The target was a transcriptional regulator from Hoyosella with an XRE-family helix-turn-helix domain, and the sequence used may cover only part of the protein. Its site was a largely helical surface, with a hydrophobic center bordered by aspartates and arginines.

Target sequence: MGTDFADRLRYLIDNVHPPGRGPYSQAEIVRMVRAHGGTIGEANLSQLLSRKRQHPGFETVKHLCDVFEVPLDFFGPEEEFERIKTHLSRLAADEHSSAEDPINARTNDDTDEIAAAAKELSDEDRSIILDLVRRLRTRRRK

Starting design, a 74-residue minibinder: SSELTKSQEKVVKLGLIIMSSMMKKEGYSLEESKSTVSFVLAYFEVMFPGKEEGLKKTMREFLIENGMEELIIF

In silico complex, binder last:
Amino acid sequence: MGTDFADRLRYLIDNVHPPGRGPYSQAEIVRMVRAHGGTIGEANLSQLLSRKRQHPGFETVKHLCDVFEVPLDFFGPEEEFERIKTHLSRLAADEHSSAEDPINARTNDDTDEIAAAAKELSDEDRSIILDLVRRLRTRRRK
Amino acid sequence: SSELTKSQEKVVKLGLIIMSSMMKKEGYSLEESKSTVSFVLAYFEVMFPGKEEGLKKTMREFLIENGMEELIIF
């Protein structure tokens, strides 16, 4: 009745990764899940992708959503999956423009240092920093 | 080898400055700070594969230089 868990997870692996590098390996996904306070075995992840295990636990779904930065509804009803998938495709087609320092606090000397250092980075390296900042902000609000 | 390139070191150091600034500005608890340091290390290990020792060295030096020795959990 629609796109199953393995197909949706495969879509994330193939299409959602940091700028300037290819898809996360399974070992890297395991590491990122651990960094988010979760646990998933590499064998468990492999079994989910091969459909040898069809029903992930809720915590597994939650931590995969954290790693790939999608709402839980990405693994929910087909309509929500398609809506979020369309949104991800639109973001990938657009430039990842950040005209502003995402942690800009004008009363902080670190803000000036950060802005100066960011100007010296390549586009790829700047994208890594912007990705890190976004993840740090999301982690705190959870 | 396991050493960061000069370019990678610049990126890592900037990330650490941002991490430190956010933790100070947002008033992170000790436990939040430790969790954040662990996350940033894991993040850069993913971004720069095979650089674990260089990453730990750079992060340790940063934490010491900034008076954050209690956050050296690696």

The binder's first helix lay against target I114, I129 and V133, while its second reached from target L132 and L136 across to P18 and R31. All structures and effects on binding described here came from computation, with no experimental measurement. Each step edited the best design so far, called the reference, and was judged against it.

Step 1 changed V to T at position 11 and E to N at position 26, both in the first helix. V11 had rested on target D125 and I129, and E26 had formed a salt bridge with target R140. The prediction was essentially unchanged. T11 added a hydrogen bond to D125 and N26 made one to R140, but the salt bridges from binder positions 26 and 32 to that arginine disappeared. The edits were set aside.

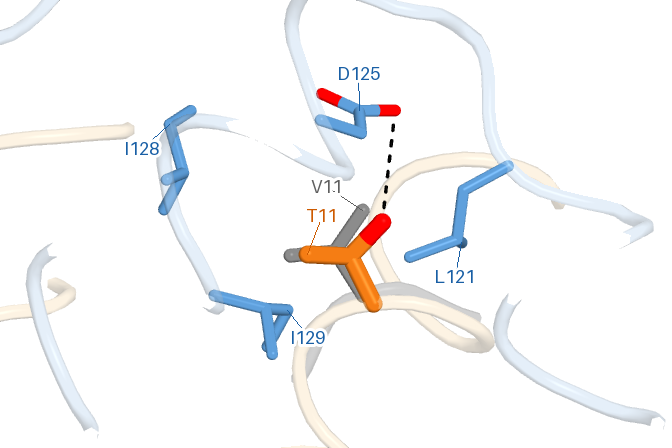
V to T at position 11 near target D125 and I129, with the old side chain gray, the new one orange and target residues blue. In every panel, a dashed line is a polar contact in that particular model; a bond that most other predictions lack is treated as absent in the text.

Step 2 changed only V to T at position 11, beside target D125 and I129. The variant came out level in the prediction and was not kept. Threonine preserved valine's packing and hydrogen-bonded to D125, a bond that perhaps only repaid the cost of taking its hydroxyl out of water.

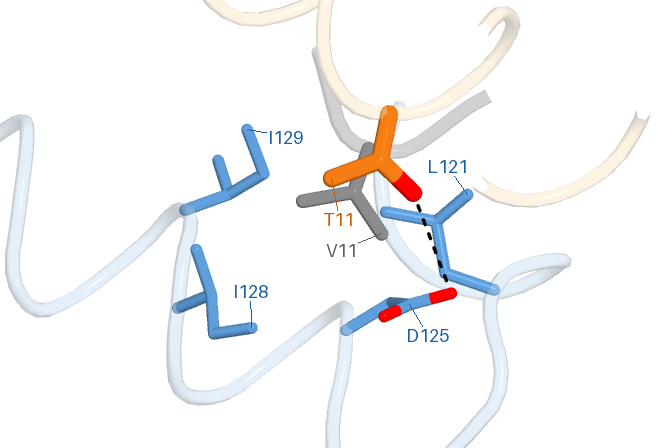
V to T at position 11, with target L121, D125, I128 and I129.

Step 3 combined V to T at position 11 with G to M at position 15, one helical turn along. V11 had touched target D125 and I129, while G15 had only grazed target I129 and L132. The pair was predicted to stabilize the complex greatly and became the reference. M15 packed against target I129, L132 and V133, and binder F39 and V40 also gained contact with L132. Since the threonine alone had been neutral, methionine was the likely source of the gain, filling a hydrophobic space that glycine had left open.

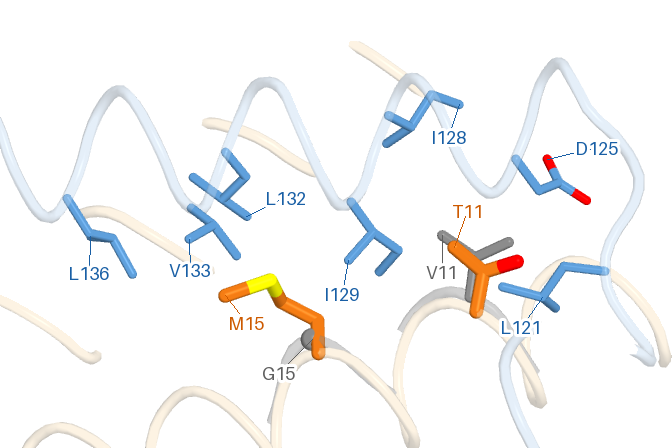
V to T at position 11 and G to M at position 15, with target D125, I129, L132 and V133.

Step 4 changed F to I at position 39, in the second helix. The ring had touched target M32, A35, H36, L132, R135, L136 and R139. This design came out ahead in the prediction and was carried forward. Isoleucine retained only A35, H36, L136 and R139, but binder S38 gained a hydrogen bond to the target A35 backbone, and binder Y43 reached target P18. A smaller side chain may have let its neighbors settle more closely.

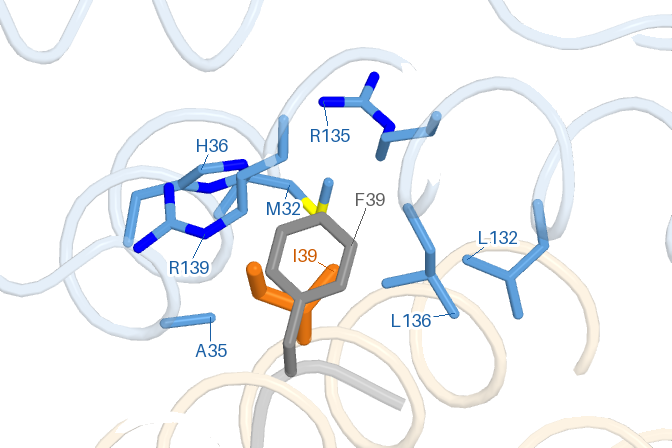
F to I at position 39, with target A35, H36, L136 and R139.

Step 5 changed K to R at position 10 and S to V at position 35. K10, in the first helix, had scarcely reached target L121, and S35, in the second, had hydrogen-bonded to target R139. By the model, binding was about as likely as before, so the reference stood. R10 lay against L121, while V35 lost the hydrogen bond. The effects may have been small or may have cancelled.

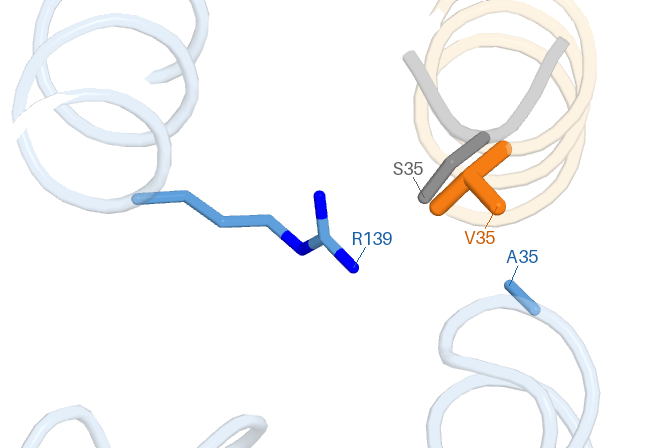
S to V at position 35, with target A35 and R139.

Step 6 changed Y to L at position 43, where the second-helix tyrosine had touched target P18 and L132 and hydrogen-bonded to target D131. The edit was predicted to destabilize the complex severely. The binder could not be placed reliably, so its new contacts were unknown. Leucine presumably lacked the reach and the hydroxyl to serve this partly polar patch.

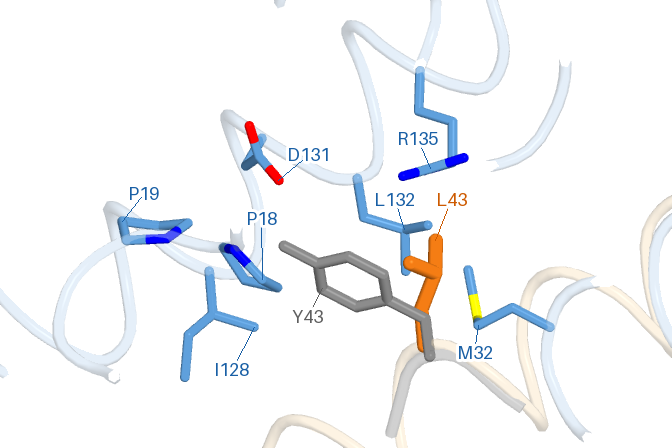
Y to L at position 43, overlaid on the reference pose with target P18, D131 and L132.

Step 7 changed A to E at position 42, a second-helix residue that had sat against target R31. The variant fell far behind in the prediction. Glutamate lay on target A35 instead of pairing with the arginine, and the hydrogen bonds from binder S21 and S38 to the target were lost. There may have been too little room for a long side chain, even one of complementary charge.

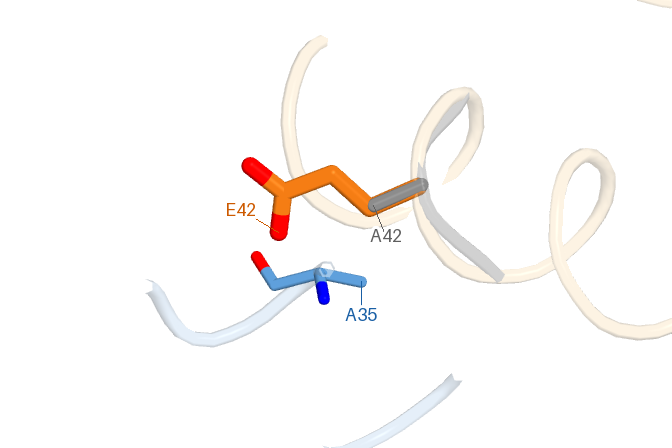
A to E at position 42 near target A35, with the old binder overlaid on the new pose.

Step 8 changed S to A at position 21, in the first helix, where serine had hydrogen-bonded to target D110. By the model, this design was much less likely to bind. Alanine made no lasting target contact, and binder S38 lost its bond to the target backbone. Because the edit removed only a hydroxyl, the link to D110 appeared to be an important anchor.

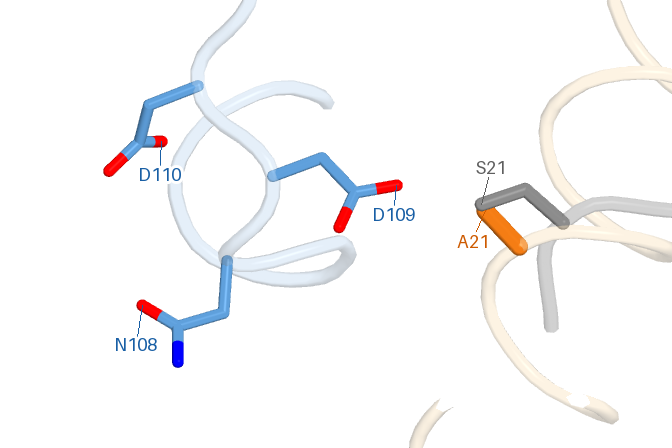
S to A at position 21, with target N108, D109 and D110.

Step 9 changed M to D at position 15, which had nestled among target I129, L132 and V133. A large destabilization was predicted, and no dependable arrangement of the complex emerged. Aspartate probably left the space unfilled, as glycine had, while also bringing a charge into nonpolar surroundings.

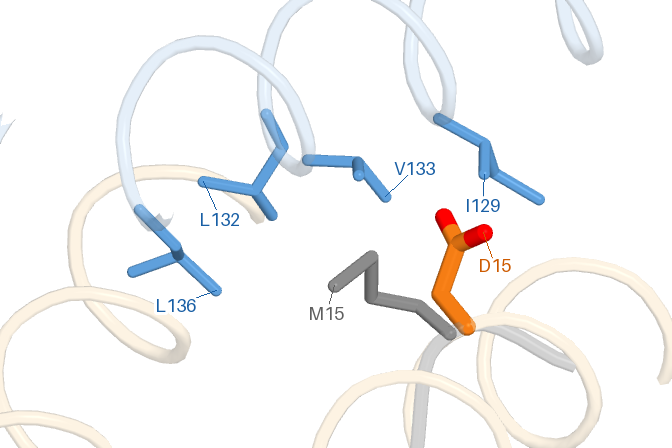
M to D at position 15, overlaid on the reference pose with target I129, L132 and V133.

Step 10 changed E to Y at position 32 and S to W at position 35, both in the second helix. E32 had formed a salt bridge with target R140, and S35 a hydrogen bond with target R139. The pair came out far behind in the prediction. The binder shifted, with both new rings contacting target D73, and binder L14 left target I114 and I129. The aromatic groups may have favored another surface, though neither could be blamed separately.

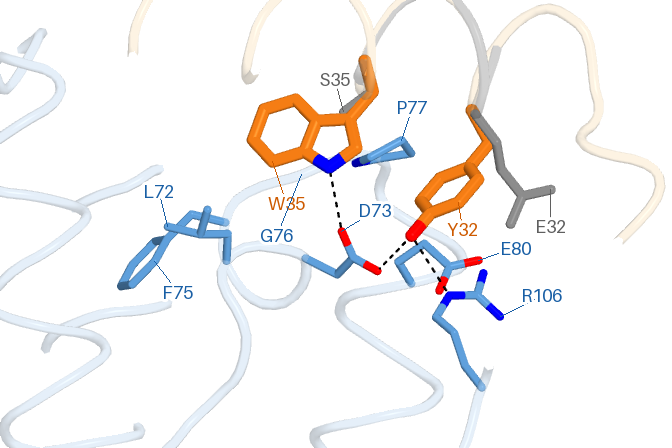
E to Y at position 32 and S to W at position 35 near target L72, D73 and E80, with the old binder overlaid on the new pose.

Step 11 changed L to Y at position 14 and M to E at position 47. L14, in the first helix, had touched target I114, A117, A118 and I129, and M47, ending the second, had touched target P18, R21 and I128. The edits were predicted to destabilize the complex strongly. Y14 kept much of the packing and hydrogen-bonded to the I114 backbone, whereas E47 retained only I128. Either the added bulk or the new charge could have been responsible.

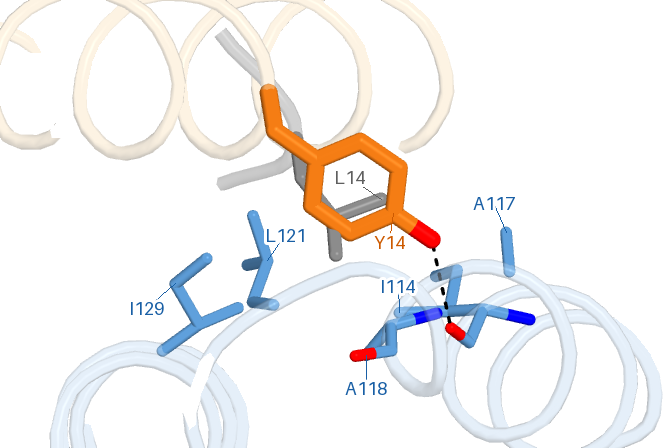
L to Y at position 14, with target I114, A117, A118 and I129.

Step 12 changed A to Q at position 42 and V to A at position 46, a turn apart. A42 had touched target R31, and V46 had fitted among target R21, Y24, E28 and M32. Binding became far less likely, by the model. Q42 merely brushed target A35, and A46 exchanged valine's partners for R31. Crowding at one position and lost packing at the other were both plausible causes.

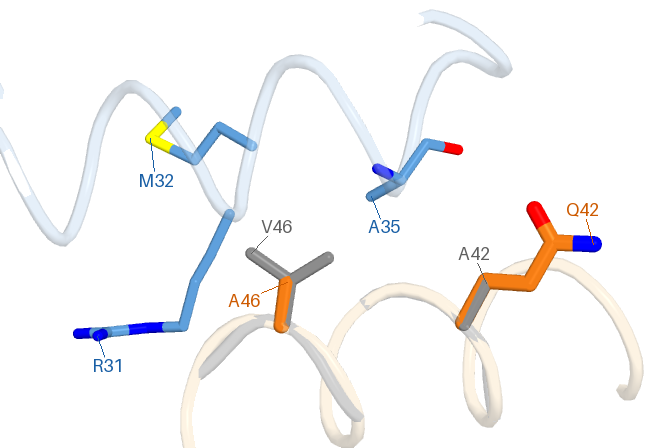
A to Q at position 42 and V to A at position 46 near target R31, M32 and A35, with the old binder overlaid on the new pose.

Step 13 changed S to M at position 38, where the second-helix serine had hydrogen-bonded to the backbone of target A35. The prediction hardly moved, and the reference was retained. Methionine lost the bond and made little contact, suggesting that the loss of this bond did not by itself explain the earlier setbacks.

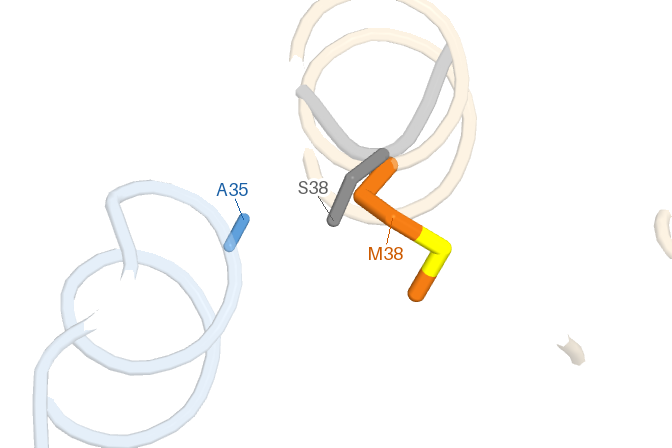
S to M at position 38, beside target A35.

Step 14 changed V to I at position 40, in the second helix, where valine had leaned on target L132. The variant drew roughly even in the prediction and was not adopted. Isoleucine also reached target L136, but binder L14 lost target I129, so one hydrophobic contact may simply have replaced another.

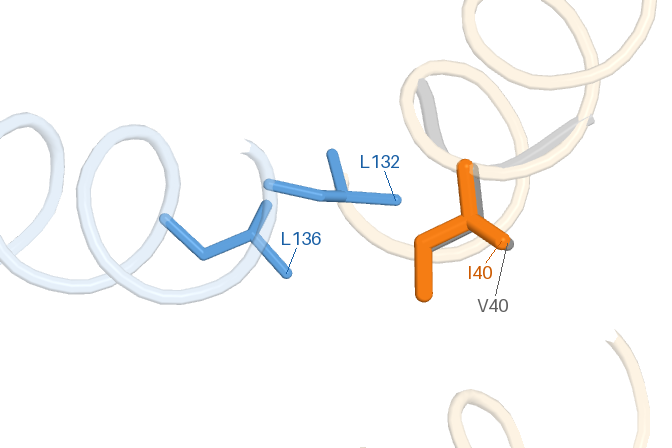
V to I at position 40, with target L132 and L136.

Step 15 changed M to R at position 47, which had spanned target P18, R21 and I128. This edit was predicted to destabilize the complex greatly. Arginine kept only I128, just as glutamate had in step 11. With either charge losing the same contacts, the position seemed to suit a flexible, nonpolar side chain.

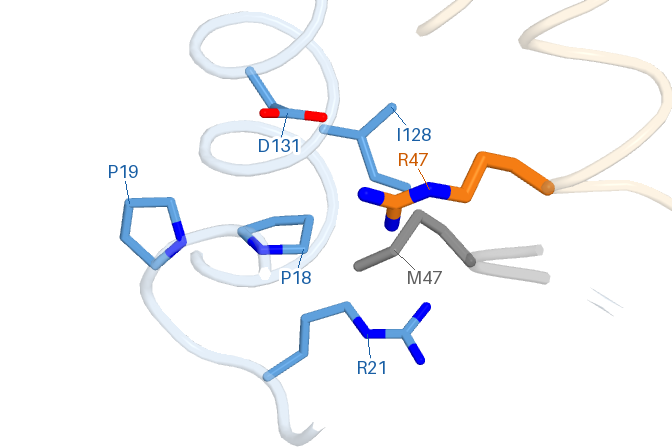
M to R at position 47, with target P18, R21 and I128.

Step 16 changed K to R at position 25 and F to I at position 44. K25, in the first helix, had skimmed target N108, and F44, in the second, had covered target I128 and L132. The design came out behind in the prediction. R25 only grazed target T107, and I44 had no consistent target contact. Loss of the ring was the likelier cause, although the edits were not tested apart.

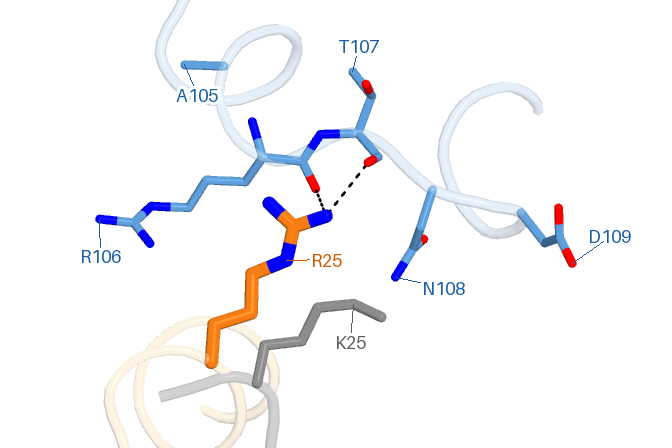
K to R at position 25, with target T107 and N108.

Step 17 changed K to H at position 10, where lysine had made only glancing contact with target L121. By the model, the variant was much less likely to bind. Histidine lightly touched target A117 and L121, while binder S7 lost its hydrogen bond to target D125 and binder L14 and I18 lost some packing. The first helix may have been disturbed, but the contacts at position 10 did not explain so large an effect.

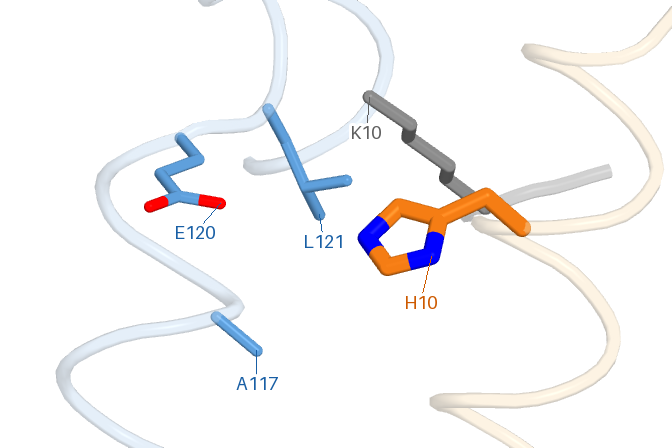
K to H at position 10, with target A117, E120 and L121.

The best design was therefore that of step 4, carrying V to T at position 11, G to M at position 15 and F to I at position 39. It came out far ahead of the start in the prediction, with a confidently modelled interface.

Final sequence: SSELTKSQEKTVKLMLIIMSSMMKKEGYSLEESKSTVSIVLAYFEVMFPGKEEGLKKTMREFLIENGMEELIIF

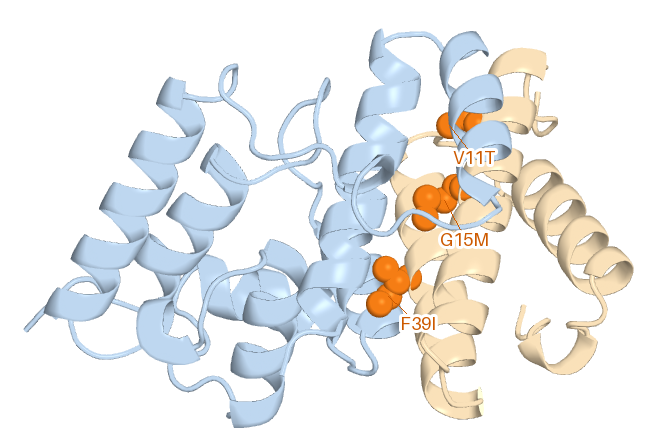
The final complex, with the target pale blue, the binder pale orange and the side chains that differ from the start as orange spheres.

The predictions favored a binder that covered the target's hydrophobic center with well-fitted nonpolar side chains. On the binder, these were chiefly methionine at position 15, against target I129, L132 and V133, and isoleucine in preference to phenylalanine at 39. Single edits also supported keeping a small residue at binder position 42, methionine at 47, lysine over histidine at 10, and the hydroxyl-bearing S21 and Y43, which bonded to target D110 and D131. Paired edits gave less certain support to binder L14, F44 and V46.

The predictions disfavored charge at binder positions 15 and 47, glutamate at 42, and large aromatics placed together at 32 and 35. Binder positions 11, 38 and 40 tolerated the substitutions tried, but an added hydrogen bond or contact was not in itself enough to improve predicted binding.